The target is a DUF2442 domain-containing protein from an unclassified Brevundimonas.

Target sequence: MTEIRMVEARRVRALDGYRLEIVFDDDTVGVIDLTDFVGLGEVTEPLRDPAYFRRVFVEMGTPTWPNGCNIDPINAQMTMREAGTLRAVSAAV

Starting nanobody (both chains numbered sequentially): QVQLQESGGGLVQAGGSLRLSCAASGSDVSLNILTWYRQAPGKQREWVATMSKGGITMYASSVEGRFTLSRDNAKNTVYLQMNSLKPEDTAVYYCNLPQGGKEYWGQGTQVTVSS

Folding the sequences together gives this model.
């Protein structure tokens, strides 16, 4: 039985290799690989540039880039959970 | 041969909902990137949303929070759930799947949103 959790992104950080770390408002964190989106066409081509990729920010609980493309945080967390890569945020960083 | 078939379009009043389907044959949707585009009369084709091979979804700002991609691997189908539809969402919607150096397109499904 798959349970859908209504979560928002709290923080987002670009990592090397087209990876994105997302901290969710339920105190979980995970990393996703966005390589598949690089080079799909004009809208996603800016992501190829590391300087542009790093310009990701959270807008209304959603990881967003300046050209407006954005990642569904609920889908992202569910994917991390299914892959076993979702972790609880540690108080000691 | 990869073939894509869109369905689920129609006429709906503003604020309404539709679910589009992109059913694939000759390719596995879970192993490929699948993208929705739309094209309104007299306008250039516009990227709407993409599902990665890993299932991560990315959206254009114009549809954020209103459209949701999902995938049913058993039916080899990707869905686009469209909520809170606006007249500016009126367009022919196409799904696209790149594989083997080629891009495959469906025939398109018309979505018309009346005020």
């Amino acid at each position: 039985m798959t349970e859908i959790r209504m979560v928002e992104a709290r923080r987002v950080r670009a990592l090397d290799g087209y990876r994105l770390e997302i901290v969710f408002d339920d105190d979980t964190v995970g990393v996703i690989d966005l390589t598949d989106f690089v080079g799909l066409g004009e809208v996603t081509e800016p992501l190829r540039d590391p300087a542009y990729f790093r310009r990701v920010f959270v807008e209304m609980g959603t990881p967003t880039w300046p050209n407006g493309c954005n990642i569904d945080p609920i889908n992202a967390q569910m994917t991390m959970r299914e892959a076993g890569t979702l972790r609880a945020v540690s108080a000691a960083v | 041969q990869v073939q894509l078939q869109e369905s689920g379009g129609g006429l709906v009043q503003a604020g309404g909902s539709l679910r589009l389907s992109c059913a694939a044959s000759g390719s596995d949707v879970s192993l490929n990137i699948l993208t929705w585009y739309r094209q309104a009369p007299g306008k250039q084709r516009e990227w709407v949303a993409t599902m990665s091979k890993g299932g991560i979804t990315m959206y254009a700002s114009s549809v954020e929070g209103r459209f949701t991609l999902s995938r049913d691997n058993a039916k080899n189908t990707v869905y686009l759930q469209m909520n809170s539809l606006k007249p500016e969402d009126t367009a022919v919607y196409y799904c696209n799947l790149p594989q083997g150096g080629k891009e495959y397109w469906g025939q398109g499904t018309q979505v018309t949103v009346s005020s």

All structures and changes in binding described here are predictions, not measurements.

## Trial 1: K53L

Binder K53, in CDR2, forms a salt bridge and a backbone hydrogen bond with target D36. K53L is predicted to reduce binding sharply relative to the starting design, the initial reference. No reliable pose emerges, perhaps because leucine cannot pair with the acidic side chain.

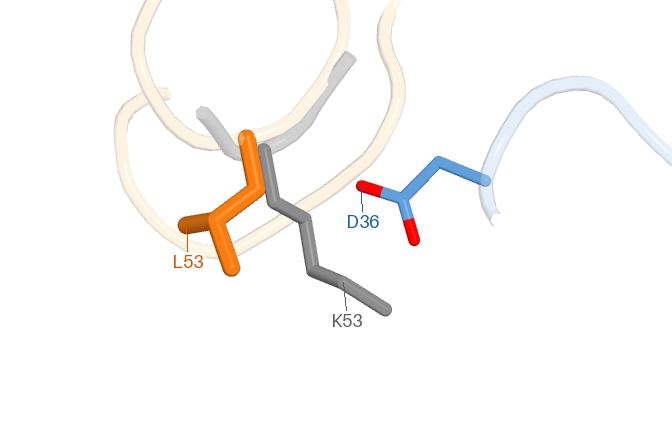
K53L beside target D36, with the old side chain gray, the new one orange and target residues blue. The close-ups each come from a single predicted structure, whose polar contacts are dashed; the text follows the consensus of the predictions, so the two can differ.

## Trial 2: G55I

The backbone of CDR2 residue G55 hydrogen bonds to target N75. Predicted binding by G55I trails the reference badly. Its placement is uncertain; a branched, hydrophobic side chain may fit this loop poorly.

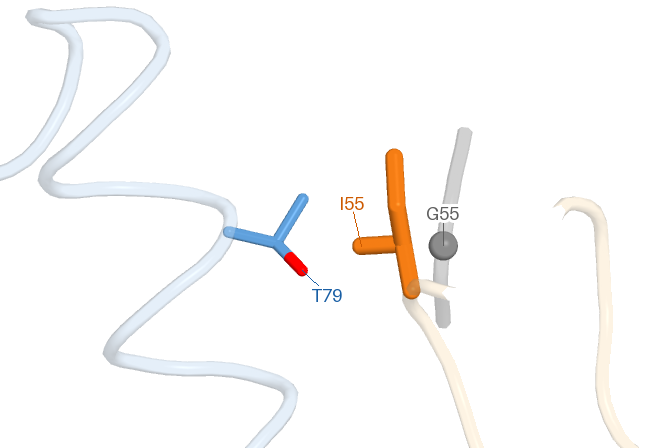
G55I with target T79.

## Trial 3: I33D

Binder I33, in CDR1, rests against target D36 and L40. With I33D, the modelled interaction loses much of its strength and has no dependable geometry. Aspartate probably repels D36 while offering L40 little nonpolar surface.

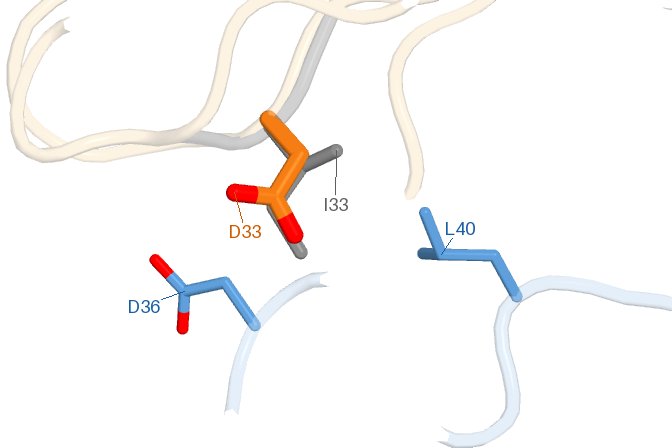
I33D with target D36 and L40.

## Trial 4: I33R+M58N

Binder I33 touches target D36 and L40, while M58 in CDR2 nestles among target F37, L47, W65, C69 and I71. The pair's computed effect on engagement is a steep drop, with no clear pose. Both changes put polar groups against hydrophobic surface, so either could be responsible.

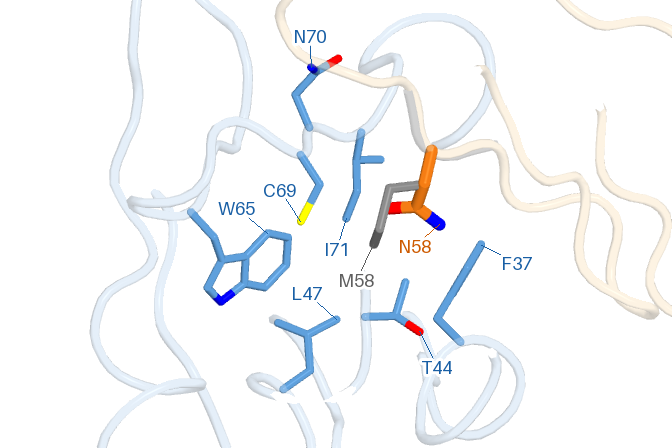
M58N with target F37, L47, W65, C69 and I71.

## Trial 5: K53Y

Tyrosine replaces the binder lysine that pairs with target D36. With K53Y, the binder is expected to fall far short of the reference. It is not placed convincingly and, as with leucine, the missing positive charge is a likely cause.

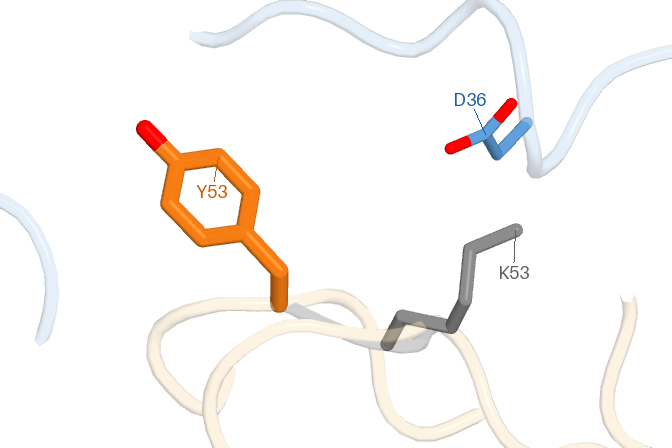
K53Y with target D36.

## Trial 6: T50K

CDR2 residue T50 lies against target F37 and L40. T50K greatly reduces predicted binding and leaves the pose unresolved. Lysine is probably too long and too charged for this nonpolar spot.

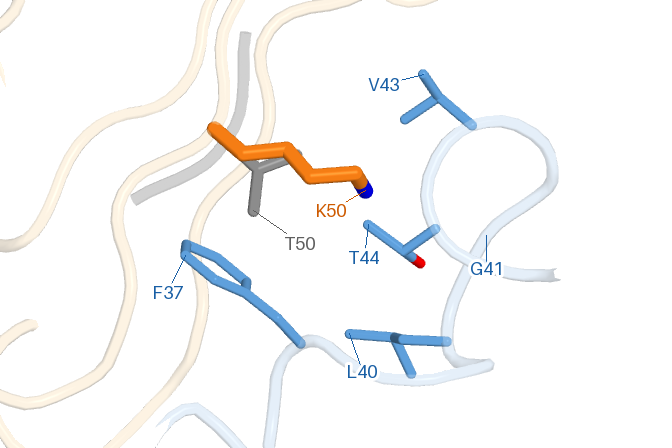
T50K with target F37, L40 and V43.

## Trial 7: T57Q

T57, in CDR2, pairs backbone to backbone with target D72, and both touches and hydrogen bonds to target N75. Modelled binding by T57Q lags far behind the reference, without a trustworthy pose. The longer side chain may disturb the backbone pairing.

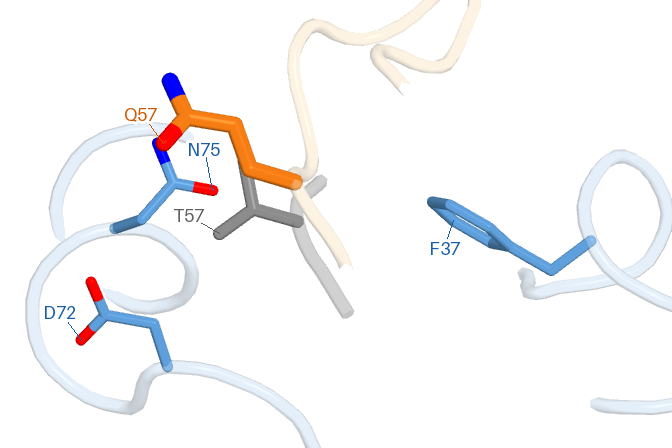
T57Q with target F37, D72 and N75.

## Trial 8: T57N

Asparagine takes over from the binder threonine beside target D72 and N75. The predicted interaction weakens greatly, and no firm arrangement appears. Both amides lack threonine's branch next to the backbone, so shape may matter more here than polarity.

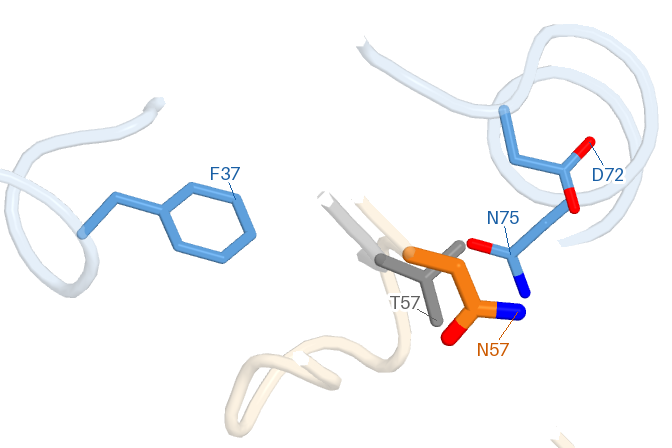
T57N with target F37, D72 and N75.

## Trial 9: I33T+G55L

Binder I33 contacts target D36 and L40, and the G55 backbone bonds to target N75. Computed engagement falls heavily with I33T+G55L, and the pose is uncertain. Reduced nonpolar contact at 33, hydrophobic bulk at 55, or both could account for this.

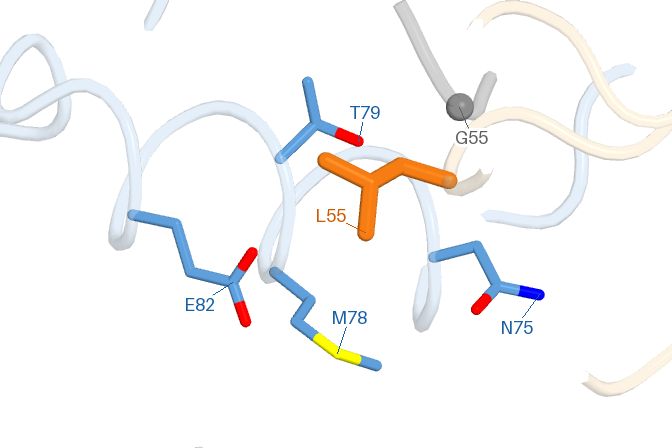
G55L with target N75, M78, T79 and E82.

## Trial 10: S52R

CDR2 residue S52 sits against D36 and F37 in a target helix. A binder carrying S52R is expected to underperform the reference by a wide margin. It finds no credible pose, suggesting that arginine is too large here despite the nearby acid.

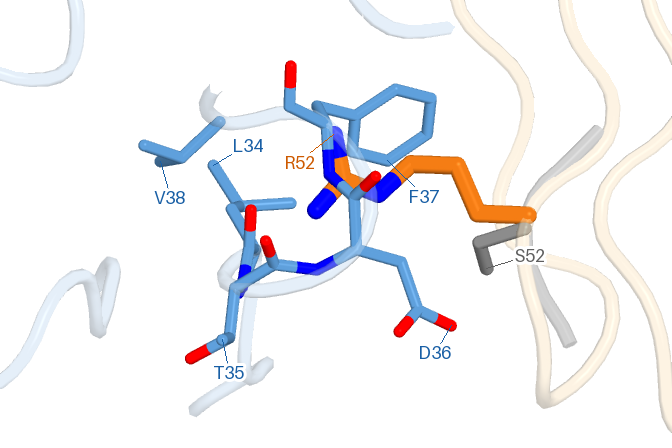
S52R with target T35, D36 and F37.

## Trial 11: K53R+M58I

Binder K53 pairs with target D36, and M58 fills the hydrophobic patch around target F37 and W65. Together the changes cut predicted binding severely, leaving no reliable pose. Arginine keeps the charge, so the shorter, branched isoleucine is the likelier cause, though this trial cannot separate them.

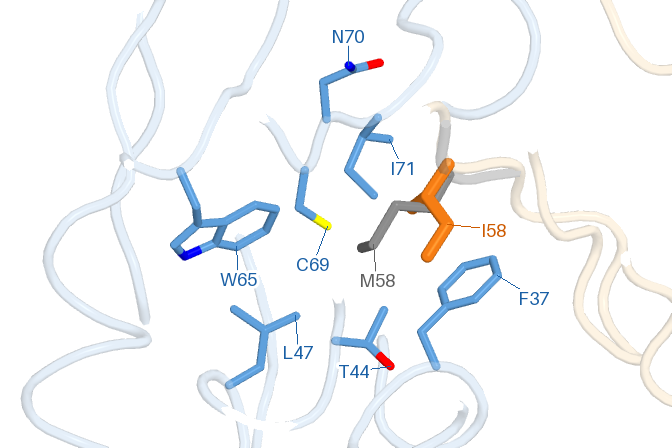
M58I with target F37, L47, W65, C69 and I71.

## Trial 12: G55F+I56V

Binder G55 bonds to target N75, and its CDR2 neighbor I56 contacts target I32, F37 and T79. Predicted binding by this variant is far below the reference, and its orientation is unsettled. The ring may crowd the loop, or valine may leave a gap.

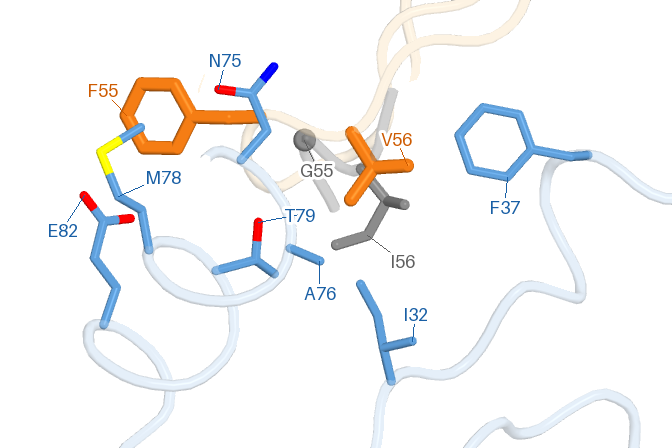
G55F+I56V with target I32, F37, N75 and T79.

## Trial 13: T57V

Binder T57 makes backbone hydrogen bonds to target D72 and N75, and a side-chain bond to N75. With T57V the modelled interaction gains strength, and this variant becomes the reference.

V57 loses the side-chain bond but keeps the backbone bonds and the packing against N75, while binder Y59 gains a hydrogen bond to target D72. Valine shares threonine's branched shape, which favors an extended backbone and probably matters more than the hydroxyl.

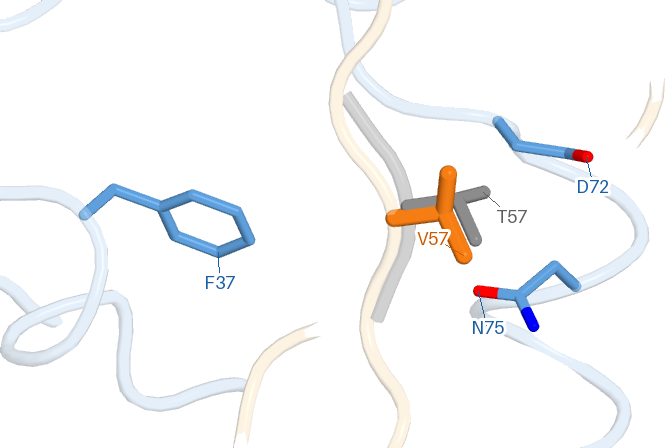
T57V with target F37, D72 and N75.

## Trial 14: I56N+M58I

In the reference, binder I56 contacts target I32, F37, I71, A76 and T79, and M58 contacts target F37, L47, W65 and I71. Computed engagement is much reduced by the pair, with no convincing pose. Burying asparagine and reshaping position 58 could each spoil this hydrophobic core.

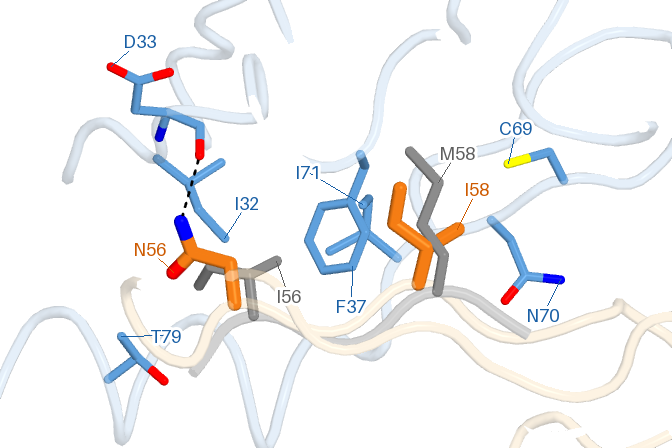
I56N+M58I with target I32, F37, I71 and T79.

## Trial 15: S52N+G55N

Binder S52 touches target D36 and F37, and G55 bonds to target N75. With S52N+G55N, the binder is expected to track the reference closely, and neither change is kept.

N52 retains the packing and adds hydrogen bonds to target D36 and the backbone of target D33, but binder K53 loses its salt bridge and packing with D36. These effects may cancel. N55 keeps the backbone bond, perhaps because asparagine readily adopts glycine-like turn conformations.

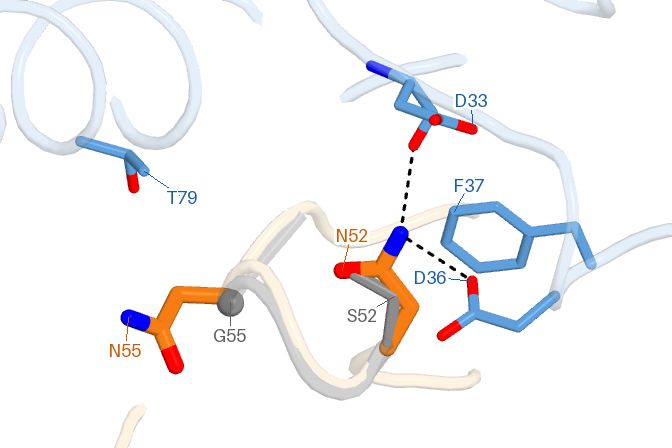
S52N+G55N with target D33, D36, F37 and T79.

## Trial 16: S52T

Threonine adds a methyl group to the binder serine facing target D36 and F37. S52T lowers predicted binding drastically and yields no dependable pose. Since the larger asparagine was accommodated, branching next to the backbone may be the problem.

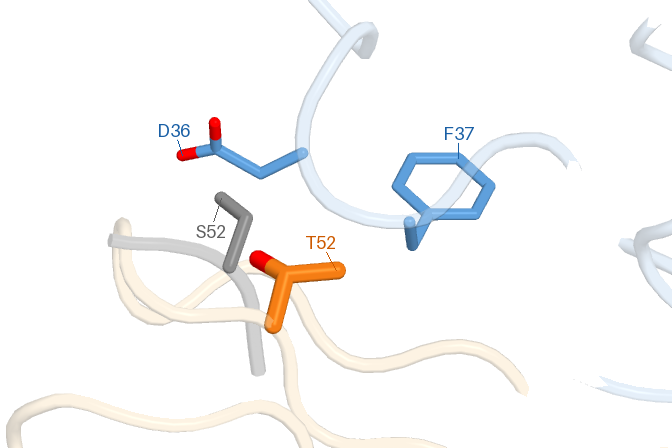
S52T with target D36 and F37.

## Trial 17: L31K+K53R

Binder L31, in CDR1, has no persistent target contact, while K53 pairs with target D36. Predicted binding by L31K+K53R surpasses the reference, and both changes are carried forward.

R53 keeps lysine's contacts, and K31 makes no lasting ones. Binder Y37 gains a hydrogen bond to the backbone of target L40, while binder I33 loses contact with L40. Extra positive charge may suit this acidic target, but neither change can be credited alone. The result does point to M58I as the liability in trial 11.

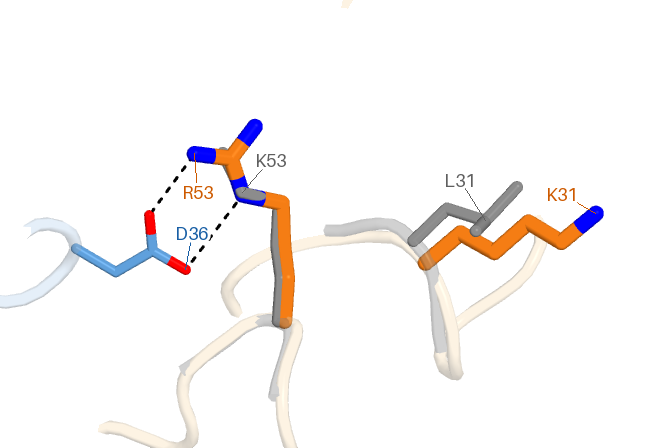
L31K+K53R with target D36.

## Trial 18: Y59R

Binder Y59, in CDR2, pairs through its backbone with target N70, and both touches and hydrogen bonds to target D72. Y59R strengthens the modelled interaction and joins the reference.

R59 keeps the backbone bonds and the packing against D72, but its side chain bonds to N70 instead. Binder T68 now bonds to D72, and binder I33 regains contact with L40. The bonds from binder Y37 to L40 and binder E64 to N70 disappear. Arginine's charge may help near D72, although no salt bridge is seen.

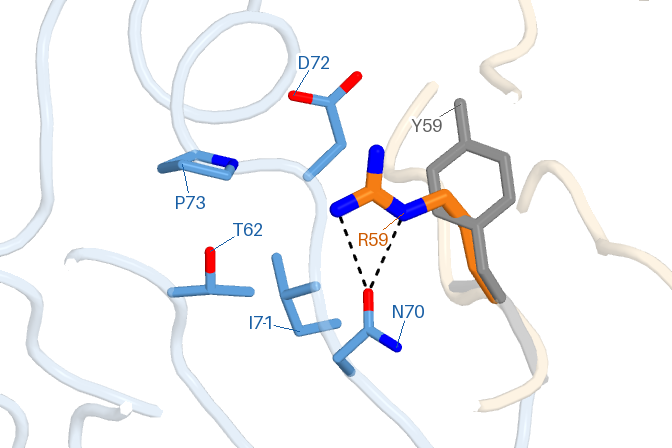
Y59R with target T62, N70, D72 and P73.

## What the target favors

The best design carries L31K+K53R+T57V+Y59R and is predicted to bind far better than the starting nanobody.

Final sequence: QVQLQESGGGLVQAGGSLRLSCAASGSDVSKNILTWYRQAPGKQREWVATMSRGGIVMRASSVEGRFTLSRDNAKNTVYLQMNSLKPEDTAVYYCNLPQGGKEYWGQGTQVTVSS

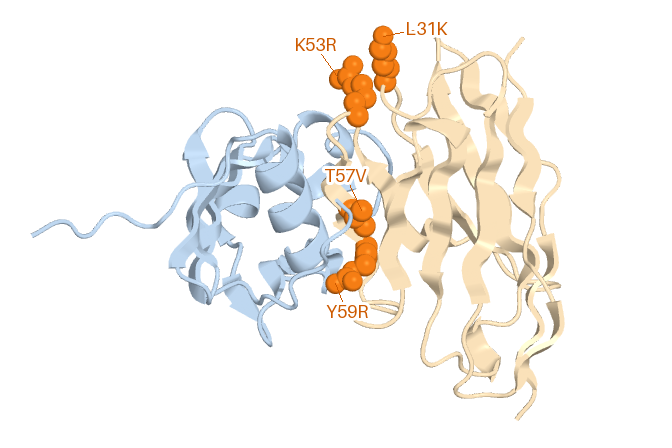
The final complex, with the target pale blue, the binder pale orange and the changed side chains as orange spheres.

The predictions favor an interface carried by CDR2. Binder I56 and M58 cover the hydrophobic surface around target F37 and I71, supported by I33 and T50 against target L40 and framework W47 against target V43 and C69. These are best left intact, although 56 and 58 were only altered alongside other changes.

Backbone bonds from binder positions 55, 57 and 59 hold target N70, D72 and N75. The models prefer a compact, branched side chain at 57, especially valine, and arginine over tyrosine at 59. Position 53 favors a positive charge facing target D36. Serine at 52 and glycine at 55 work, as does asparagine at both together.

The predictions argue against charge at 33 or 50, arginine or threonine at 52, uncharged residues at 53, large hydrophobic groups at 55, and amides at 57.